User: How can a small helical protein grip a surface where exposed hydrophobic side chains and backbone lie among arginines? That is the problem at this site on an acyl-CoA thioesterase from a Chloroflexota bacterium.

Target: MDRQPAPHGGDPAAAPGYQVVRTQVRWGDCDPAGIAFFPRFFEWMDLASHALAREMGITREDVLGPASYGFPANHAQAEFLVPALLDDEIEVRTTIVHIGRTSLRMRHQLVRMSDGVLLARGEAVRVHIQRVPSRAMRPVPLTPAMRRVLSRYVPAEL

Starting minibinder: SEEEEYKKRIEELAKELIQAIIDAIEKALDNGEDAKEAYEKASEEVLDKLSEEDRKEVIKKSRKARVLARGFVDGEEQTKEEWKEIKEVILE

Here is the predicted structure of the unmutated complex.
């Protein structure tokens, strides 16, 4: 029940050019050997996406209310490099590598905090949509305010 | 100081790159042309004149603008109304 990301603004240092959310591998994430099931990596990446949506001003009311906005993923992939183990503390680092008219592409690095090891990396494409009365999902433009938030996490390059 | 002078020069070069990209996109839109090639050509013309070290720093300093412009020019629908909104964010 306590799988909420750590507050981003807790770090006093200058912004590193990527979004940070933190989580911990819990007993319910693991097989009997104490190794996290690989779908949990996608859940941890999704925590970052929810935090980003909040930063962009997308509220629960925008999603569940009559306006019926959404921010679904239409593509997600991951490479699993090192097993995540029970009690590992993980930092999900997210950069934005493309900001389109209605969509964005993000990259994730999942790092174990105890030793700095890269456990996994992933990529997702999300689309800003509005559900219409016919239940179809219509892509809608990212607003200037959303673009300002996203631009904060564009990588420093190289 | 020498460091302050270098940072100021990089900032000016980054502004030059950003303005060249804006001008190229707007010219392409005025002509009813696809802005992607115009963006790429304008960016290349500015960056190719720079030393490797200056290019790295200019790319870093201009990263937000270039990603925002890239997203626009990669789109199938390149409207002046959308560009105006994106340009406003770039120039902040």
């Amino acid at each position: 029940m306590d799988r909420q990301p750590a507050p981003h603004g807790g770090d006093p240092a200058a912004a590193p050019g990527y979004q940070v959310v933190r989580t911990q591998v819990r007993w319910g994430d693991c097989d009997p050997a104490g190794i996290a099931f690989f779908p949990r990596f996608f859940e941890w990446m999704d925590l970052a996406s929810h935090a980003l949506a909040r930063e962009m001003g997308i509220t629960r009311e925008d999603v569940l209310g009559p306006a019926s906005y959404g921010f679904p993923a239409n593509h997600a992939q991951a490479e699993f490099l090192v097993p995540a183990l029970l009690d590992d503390e993980i930092e999900v680092r997210t950069t934005i590598v493309h900001i389109g008219r209605t969509s964005l592409r993000m990259r994730h690095q999942l790092v174990r905090m105890s030793d700095g090891v890269l456990l996994a990396r992933g990529e997702a494409v999300r689309v800003h949509i509005q559900r219409v009365p016919s239940r179809a999902m219509r892509p809608v433009p990212l607003t200037p305010a959303m673009r300002r938030v996203l631009s904060r996490y564009v990588p420093a390059e190289l | 100081s020498e460091e302050e002078e270098y940072k100021k020069r990089i900032e000016e070069l980054a502004k030059e790159l950003i303005q060249a990209i804006i001008d190229a996109i707007e010219k392409a839109l005025d002509n009813g042309e696809d802005a992607k090639e115009a963006y790429e050509k304008a960016s290349e013309e500015v960056l190719d004149k720079l030393s490797e070290e200056d290019r790295k720093e200019v790319i870093k300093k201009s990263r937000k603008a270039r990603v925002l412009a890239r997203g626009f020019v990669d789109g199938e629908e390149q409207t002046k109304e959308e560009w105006k909104e994106i340009k406003e964010v770039i120039l902040e």

Expert: It needs both nonpolar packing and polar partners, placed along the target's strand, helix and loops. All structures and outcomes here are computed predictions, not measurements. Residues numbered up to 92 are the binder's, and higher ones are the target's.

User: Binder Val67, in helix 3, packs against the target's Ile99 and Val154. What does Val67Phe do?

Expert: It is predicted to diminish binding sharply, so the starting design remains the parent sequence. No reliable complex emerges, perhaps because the ring is too bulky for this hydrophobic patch.

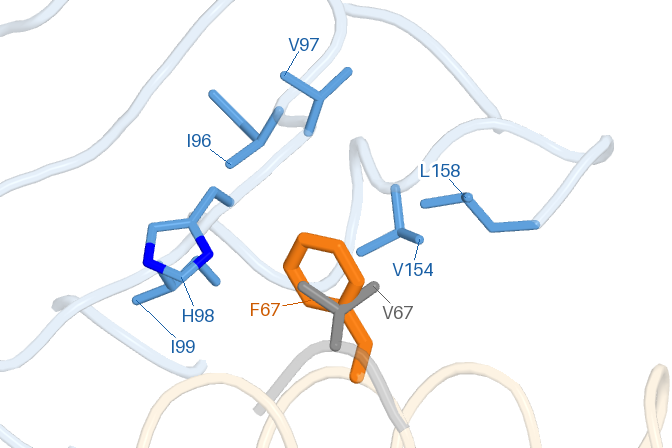
Val67Phe near Ile99 and Val154, with the old side chain gray, the new one orange and target residues blue. Only one of the repeated predictions is pictured each time, with dashes for its possible hydrogen bonds; the description keeps to bonds found in a majority of the models.

User: Glu82, in helix 4, lies against target Arg101 and forms a salt bridge with Arg147. How about Glu82Tyr?

Expert: This design comes out ahead in the prediction and becomes the parent sequence. Tyrosine gives up the salt bridge but packs against Arg101 and hydrogen-bonds to its backbone, which may be the better anchor here. Binder Arg66 also gains a hydrogen bond to Leu158's backbone.

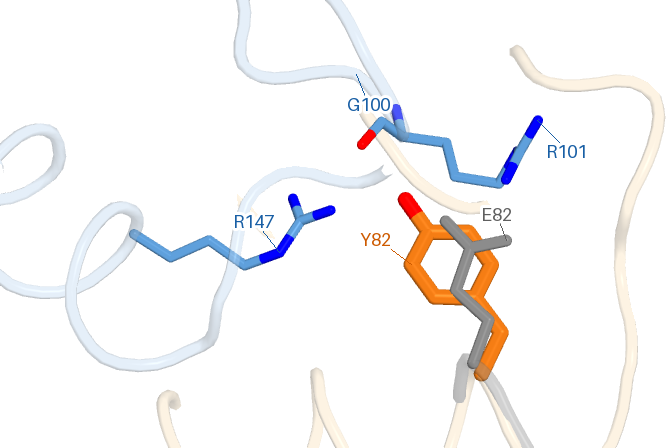
Glu82Tyr with target Gly100, Arg101 and Arg147.

User: And Gln78Tyr + Val89Ile? Gln78, in a loop, has no lasting contact, while Val89, in helix 4, rests on target Pro144 and Arg148.

Expert: The pair is predicted to bind much more weakly and is dropped. With no trustworthy placement of the binder, neither mutation can be singled out.

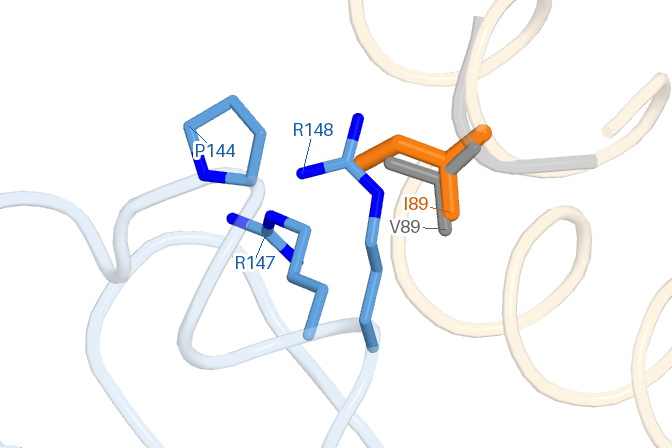
Val89Ile, overlaid on the earlier pose, near Pro144, Arg147 and Arg148.

User: Tyr82 holds target Arg101 by packing and a backbone hydrogen bond. What about Tyr82Gln?

Expert: It comes out behind in the prediction, so tyrosine stays. Glutamine only grazes Arg147, suggesting that this position needs to engage Arg101.

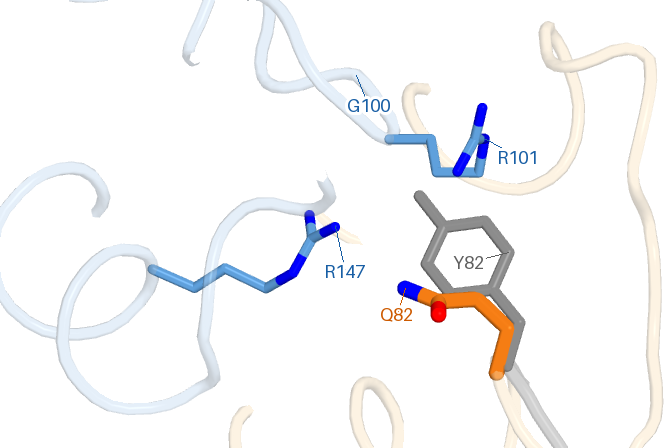
Tyr82Gln beside Gly100, Arg101 and Arg147.

User: Take Glu77Gly + Val89Leu. Loop residue Glu77 packs and pairs with target Arg101, and Val89 contacts Pro144 and Arg148.

Expert: Binding is predicted to be weaker, and neither is kept. Glycine hardly reaches Arg101, leucine trades Pro144 for Arg147, and binder Arg63 loses Val154. The missing salt bridge is a plausible cost, though it isn't isolated.

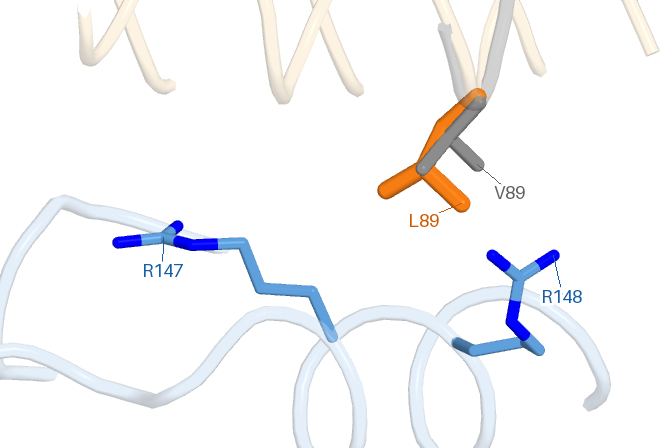
Val89Leu near Arg147 and Arg148, with the old binder overlaid on the new pose.

User: What of Val67Ile + Glu88Tyr? Val67 now meets target Ile99, Val154 and Leu158, and Glu88, in helix 4, brushes Arg148.

Expert: The design falls far behind in the prediction, has no dependable pose and is discarded. Crowding at 67 would fit the phenylalanine result, but Tyr88 could also be responsible.

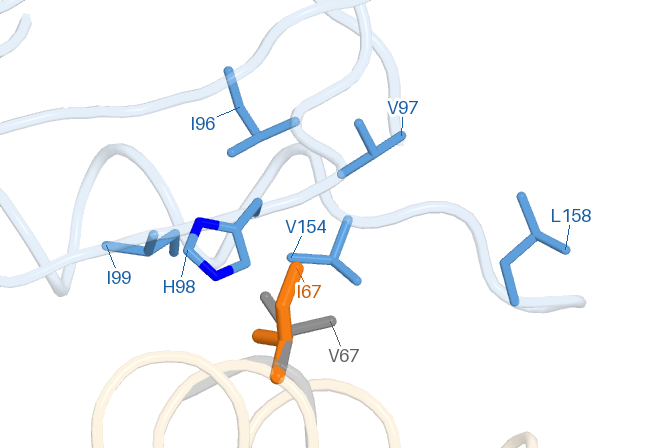
Val67Ile among Ile99, Val154 and Leu158.

User: In helix 3, Ile59 skims target Ala156, Glu157 and Leu158, and Leu68 packs against Arg147. How does Ile59Leu + Leu68Asp fare?

Expert: It is predicted to diminish binding greatly, leaving the parent sequence unchanged. Leu59 just brushes Leu158. Asp68 forms a salt bridge with Arg147, but the binder shifts and loses packing on Ala156 and Ser151. The new ion pair apparently cannot offset that.

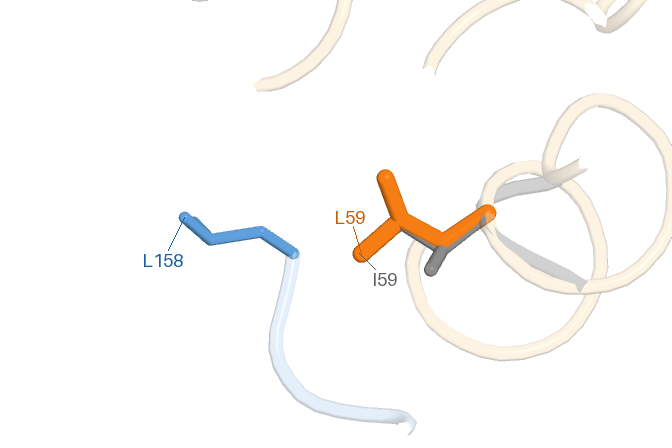
Ile59Leu near Leu158, with the old binder overlaid on the new pose.

User: Consider Ile59Tyr + Asp74Ala + Tyr82Phe. Ile59 skims that same target loop, Asp74 in helix 3 hydrogen-bonds to His98, and Tyr82 holds Arg101.

Expert: Much weaker binding is predicted, so none carries forward. The binder docks differently, with Tyr59 making no regular contact, Ala74 on Gly100 and Arg101, and Phe82 on Pro144, Arg147 and Arg148. Removing the hydrogen-bonding groups at 74 and 82 may free it to move.

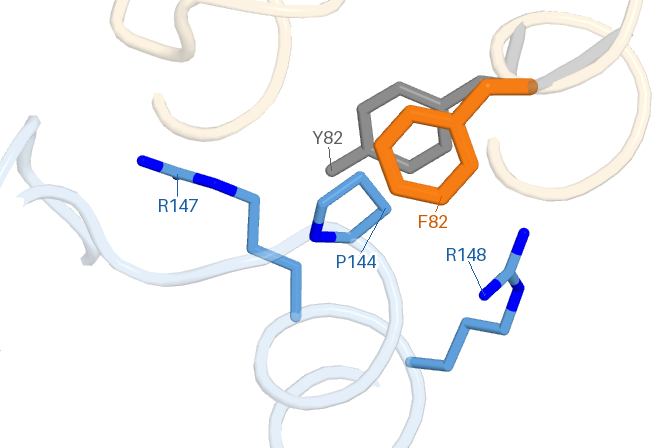
Tyr82Phe near Pro144, Arg147 and Arg148, with the old binder overlaid on the new pose.

User: And Asn31Glu + Arg63Gln + Gln78Tyr? Asn31, in helix 1, and Gln78 have no lasting contacts. Arg63, in helix 3, packs on target Val154 and Ala156 and hydrogen-bonds to Val154's backbone.

Expert: Together they are predicted to boost binding greatly, giving a new parent sequence. Gln63 hydrogen-bonds to Ala156's backbone and packs on Val154, Ala156 and Leu158. Binder Lys60 gains a salt bridge with Glu157, though Arg66 loses its bond to Leu158. Glu31 and Tyr78 make no consistent contact, so a better fit of the shorter glutamine is a likely but unproven explanation. Tyr78 being tolerated also casts suspicion on the earlier Val89Ile.

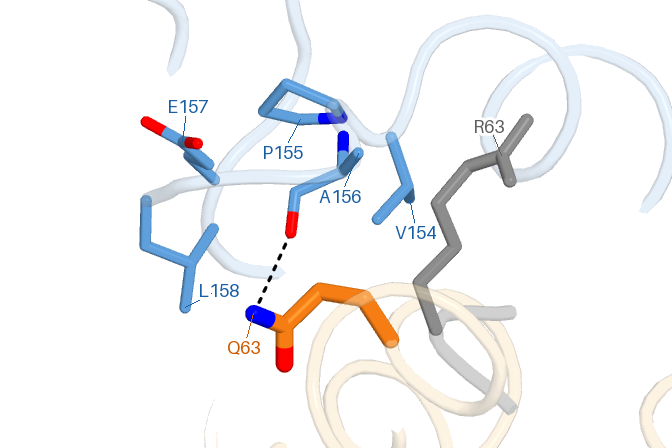
Arg63Gln along the target segment from Val154 to Leu158.

User: Glu16 and Glu45, in helices 1 and 2, make no steady contact. What does Glu16Lys + Glu45Lys do?

Expert: Predicted binding is essentially unchanged, and the parent sequence stays. Both lysines also remain off the interface, probably why the charge reversals matter little.

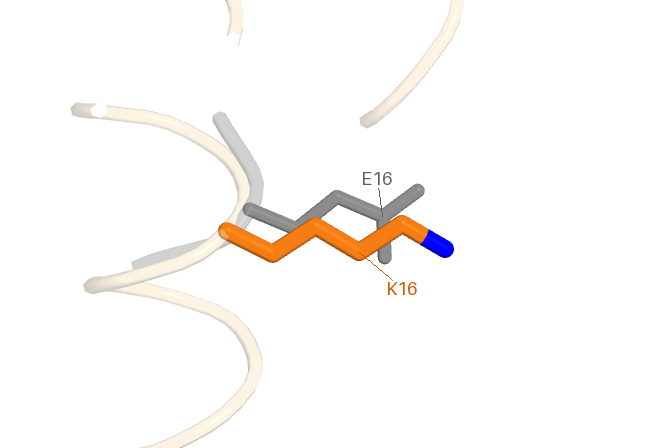
Glu16Lys, with no target residue close enough to draw.

User: Arg70, in helix 3, lightly touches target His98. What about Arg70Leu?

Expert: It comes out far behind in the prediction and is not kept. Leucine makes no lasting contact, and Asp74 loses its hydrogen bond to His98. Arginine may help position that aspartate, one helical turn away.

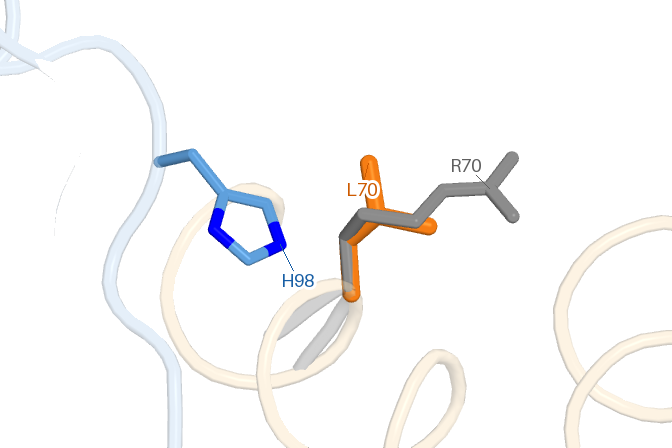
Arg70Leu near His98.

User: Glu85, in helix 4, packs against target Pro144. And Glu85Ala?

Expert: This design is predicted to bind far more weakly, so glutamate stays. Alanine scarcely reaches Pro144, while Gln63 loses its packing on Val154 and Val67 on Leu158. The longer side chain may help seat the whole binder.

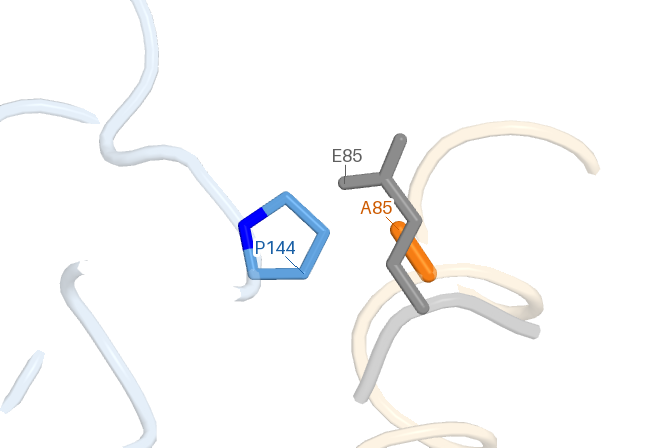
Glu85Ala near Pro144.

User: What about Glu77Arg + Tyr82Lys + Ile86Met? Glu77 and Tyr82 hold target Arg101, and Ile86, in helix 4, packs against Arg147.

Expert: The combination is predicted to diminish binding severely and is set aside. No credible pose results. Positive charges beside Arg101 probably repel it, although methionine may contribute.

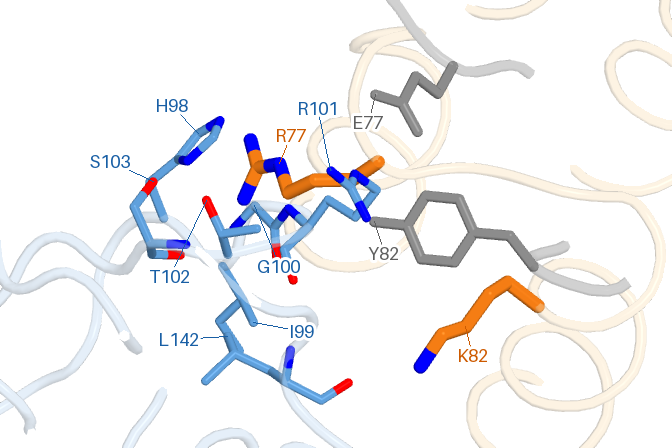
Tyr82Lys and Glu77Arg, overlaid on the earlier pose, near Gly100, Arg101 and Thr102.

User: Take Lys64Arg + Tyr82Glu. Lys64, in helix 3, packs on target Ser151, and Tyr82 contacts Arg101's side chain and backbone.

Expert: It is predicted to bind more tightly and becomes the parent sequence. Arg64 adds a hydrogen bond to Ser151. Glu82 now forms its salt bridge with Arg101, Glu77's backbone bonds to that arginine, and Tyr78 hydrogen-bonds to the backbone of Gly100 and Arg101. Tyr78 seems to inherit Tyr82's job, which could explain why glutamate suits this background, but neither mutation is isolated.

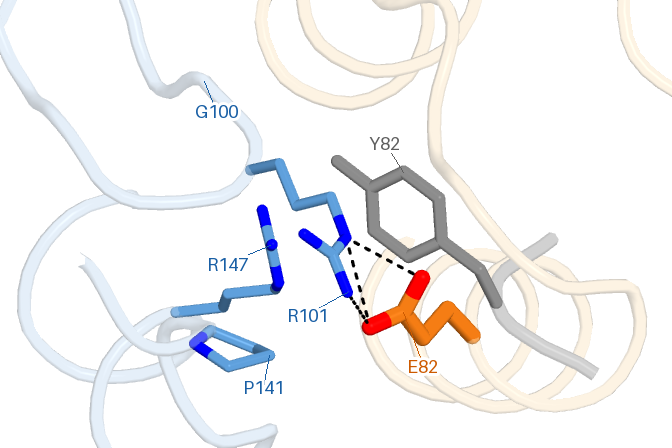
Tyr82Glu with Gly100, Arg101, Pro141 and Arg147.

User: Glu92, at the binder's end, packs and forms a salt bridge with target Arg148. How does Glu92Arg fare?

Expert: The prediction puts it far behind, so Glu92 remains. The binder finds no convincing placement, plausibly because attraction to Arg148 becomes repulsion.

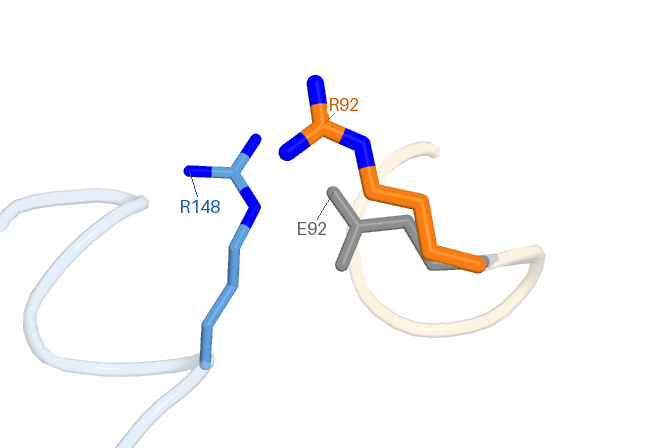
Glu92Arg, overlaid on the earlier pose, near Arg148.

User: And Gln63Phe + Asp74Glu + Glu77Arg? These positions hold the target's loop around Ala156, its His98 and its Arg101, respectively.

Expert: They are predicted to diminish binding heavily and are dropped. No reliable complex forms. Lost hydrogen bonding at 63, extra length at 74 or repulsion at 77 could each contribute.

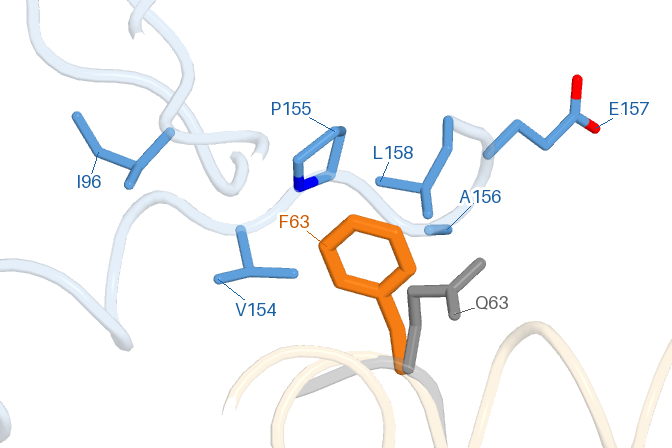
Gln63Phe, overlaid on the earlier pose, near Val154, Ala156 and Leu158.

User: Which design is best overall, and what does this target want?

Expert: The best carries Asn31Glu + Arg63Gln + Lys64Arg + Gln78Tyr. It comes out far ahead of the start in the prediction, with a confidently modelled interface.

Final sequence: SEEEEYKKRIEELAKELIQAIIDAIEKALDEGEDAKEAYEKASEEVLDKLSEEDRKEVIKKSQRARVLARGFVDGEEYTKEEWKEIKEVILE

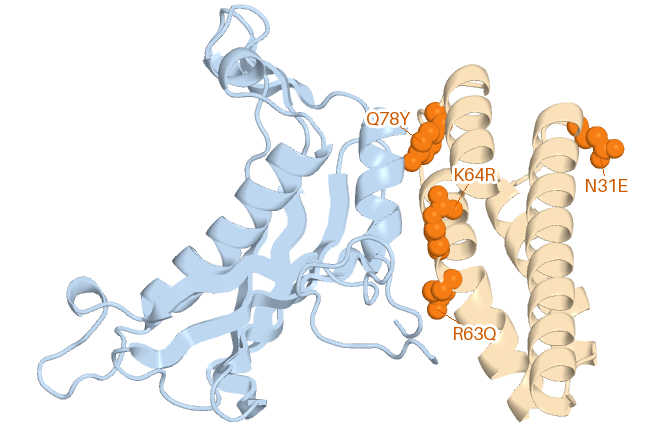
The final complex, with the target pale blue, the binder pale orange and side chains changed from the start as orange spheres.

The predictions favor acidic side chains facing the target's arginines: Glu77 and Glu82 at Arg101, and Glu92 at Arg148. They favor hydrogen-bonding groups too, with Gln63 and Tyr78 reaching exposed target backbone, Arg64 at Ser151, and Asp74 at His98, apparently supported by Arg70. Lys60 pairs with target Glu157.

Packing comes from compact Val67 on Ile99, Val154 and Leu158, from Leu68 on Ser151, and from Glu85, Ile86 and Val89 along the target helix bearing Pro144, Arg147 and Arg148. The predictions argue against extra bulk at 67 and possibly 89, shortening 85, replacing Arg70 with leucine, and placing positive charge opposite Arg101 or Arg148.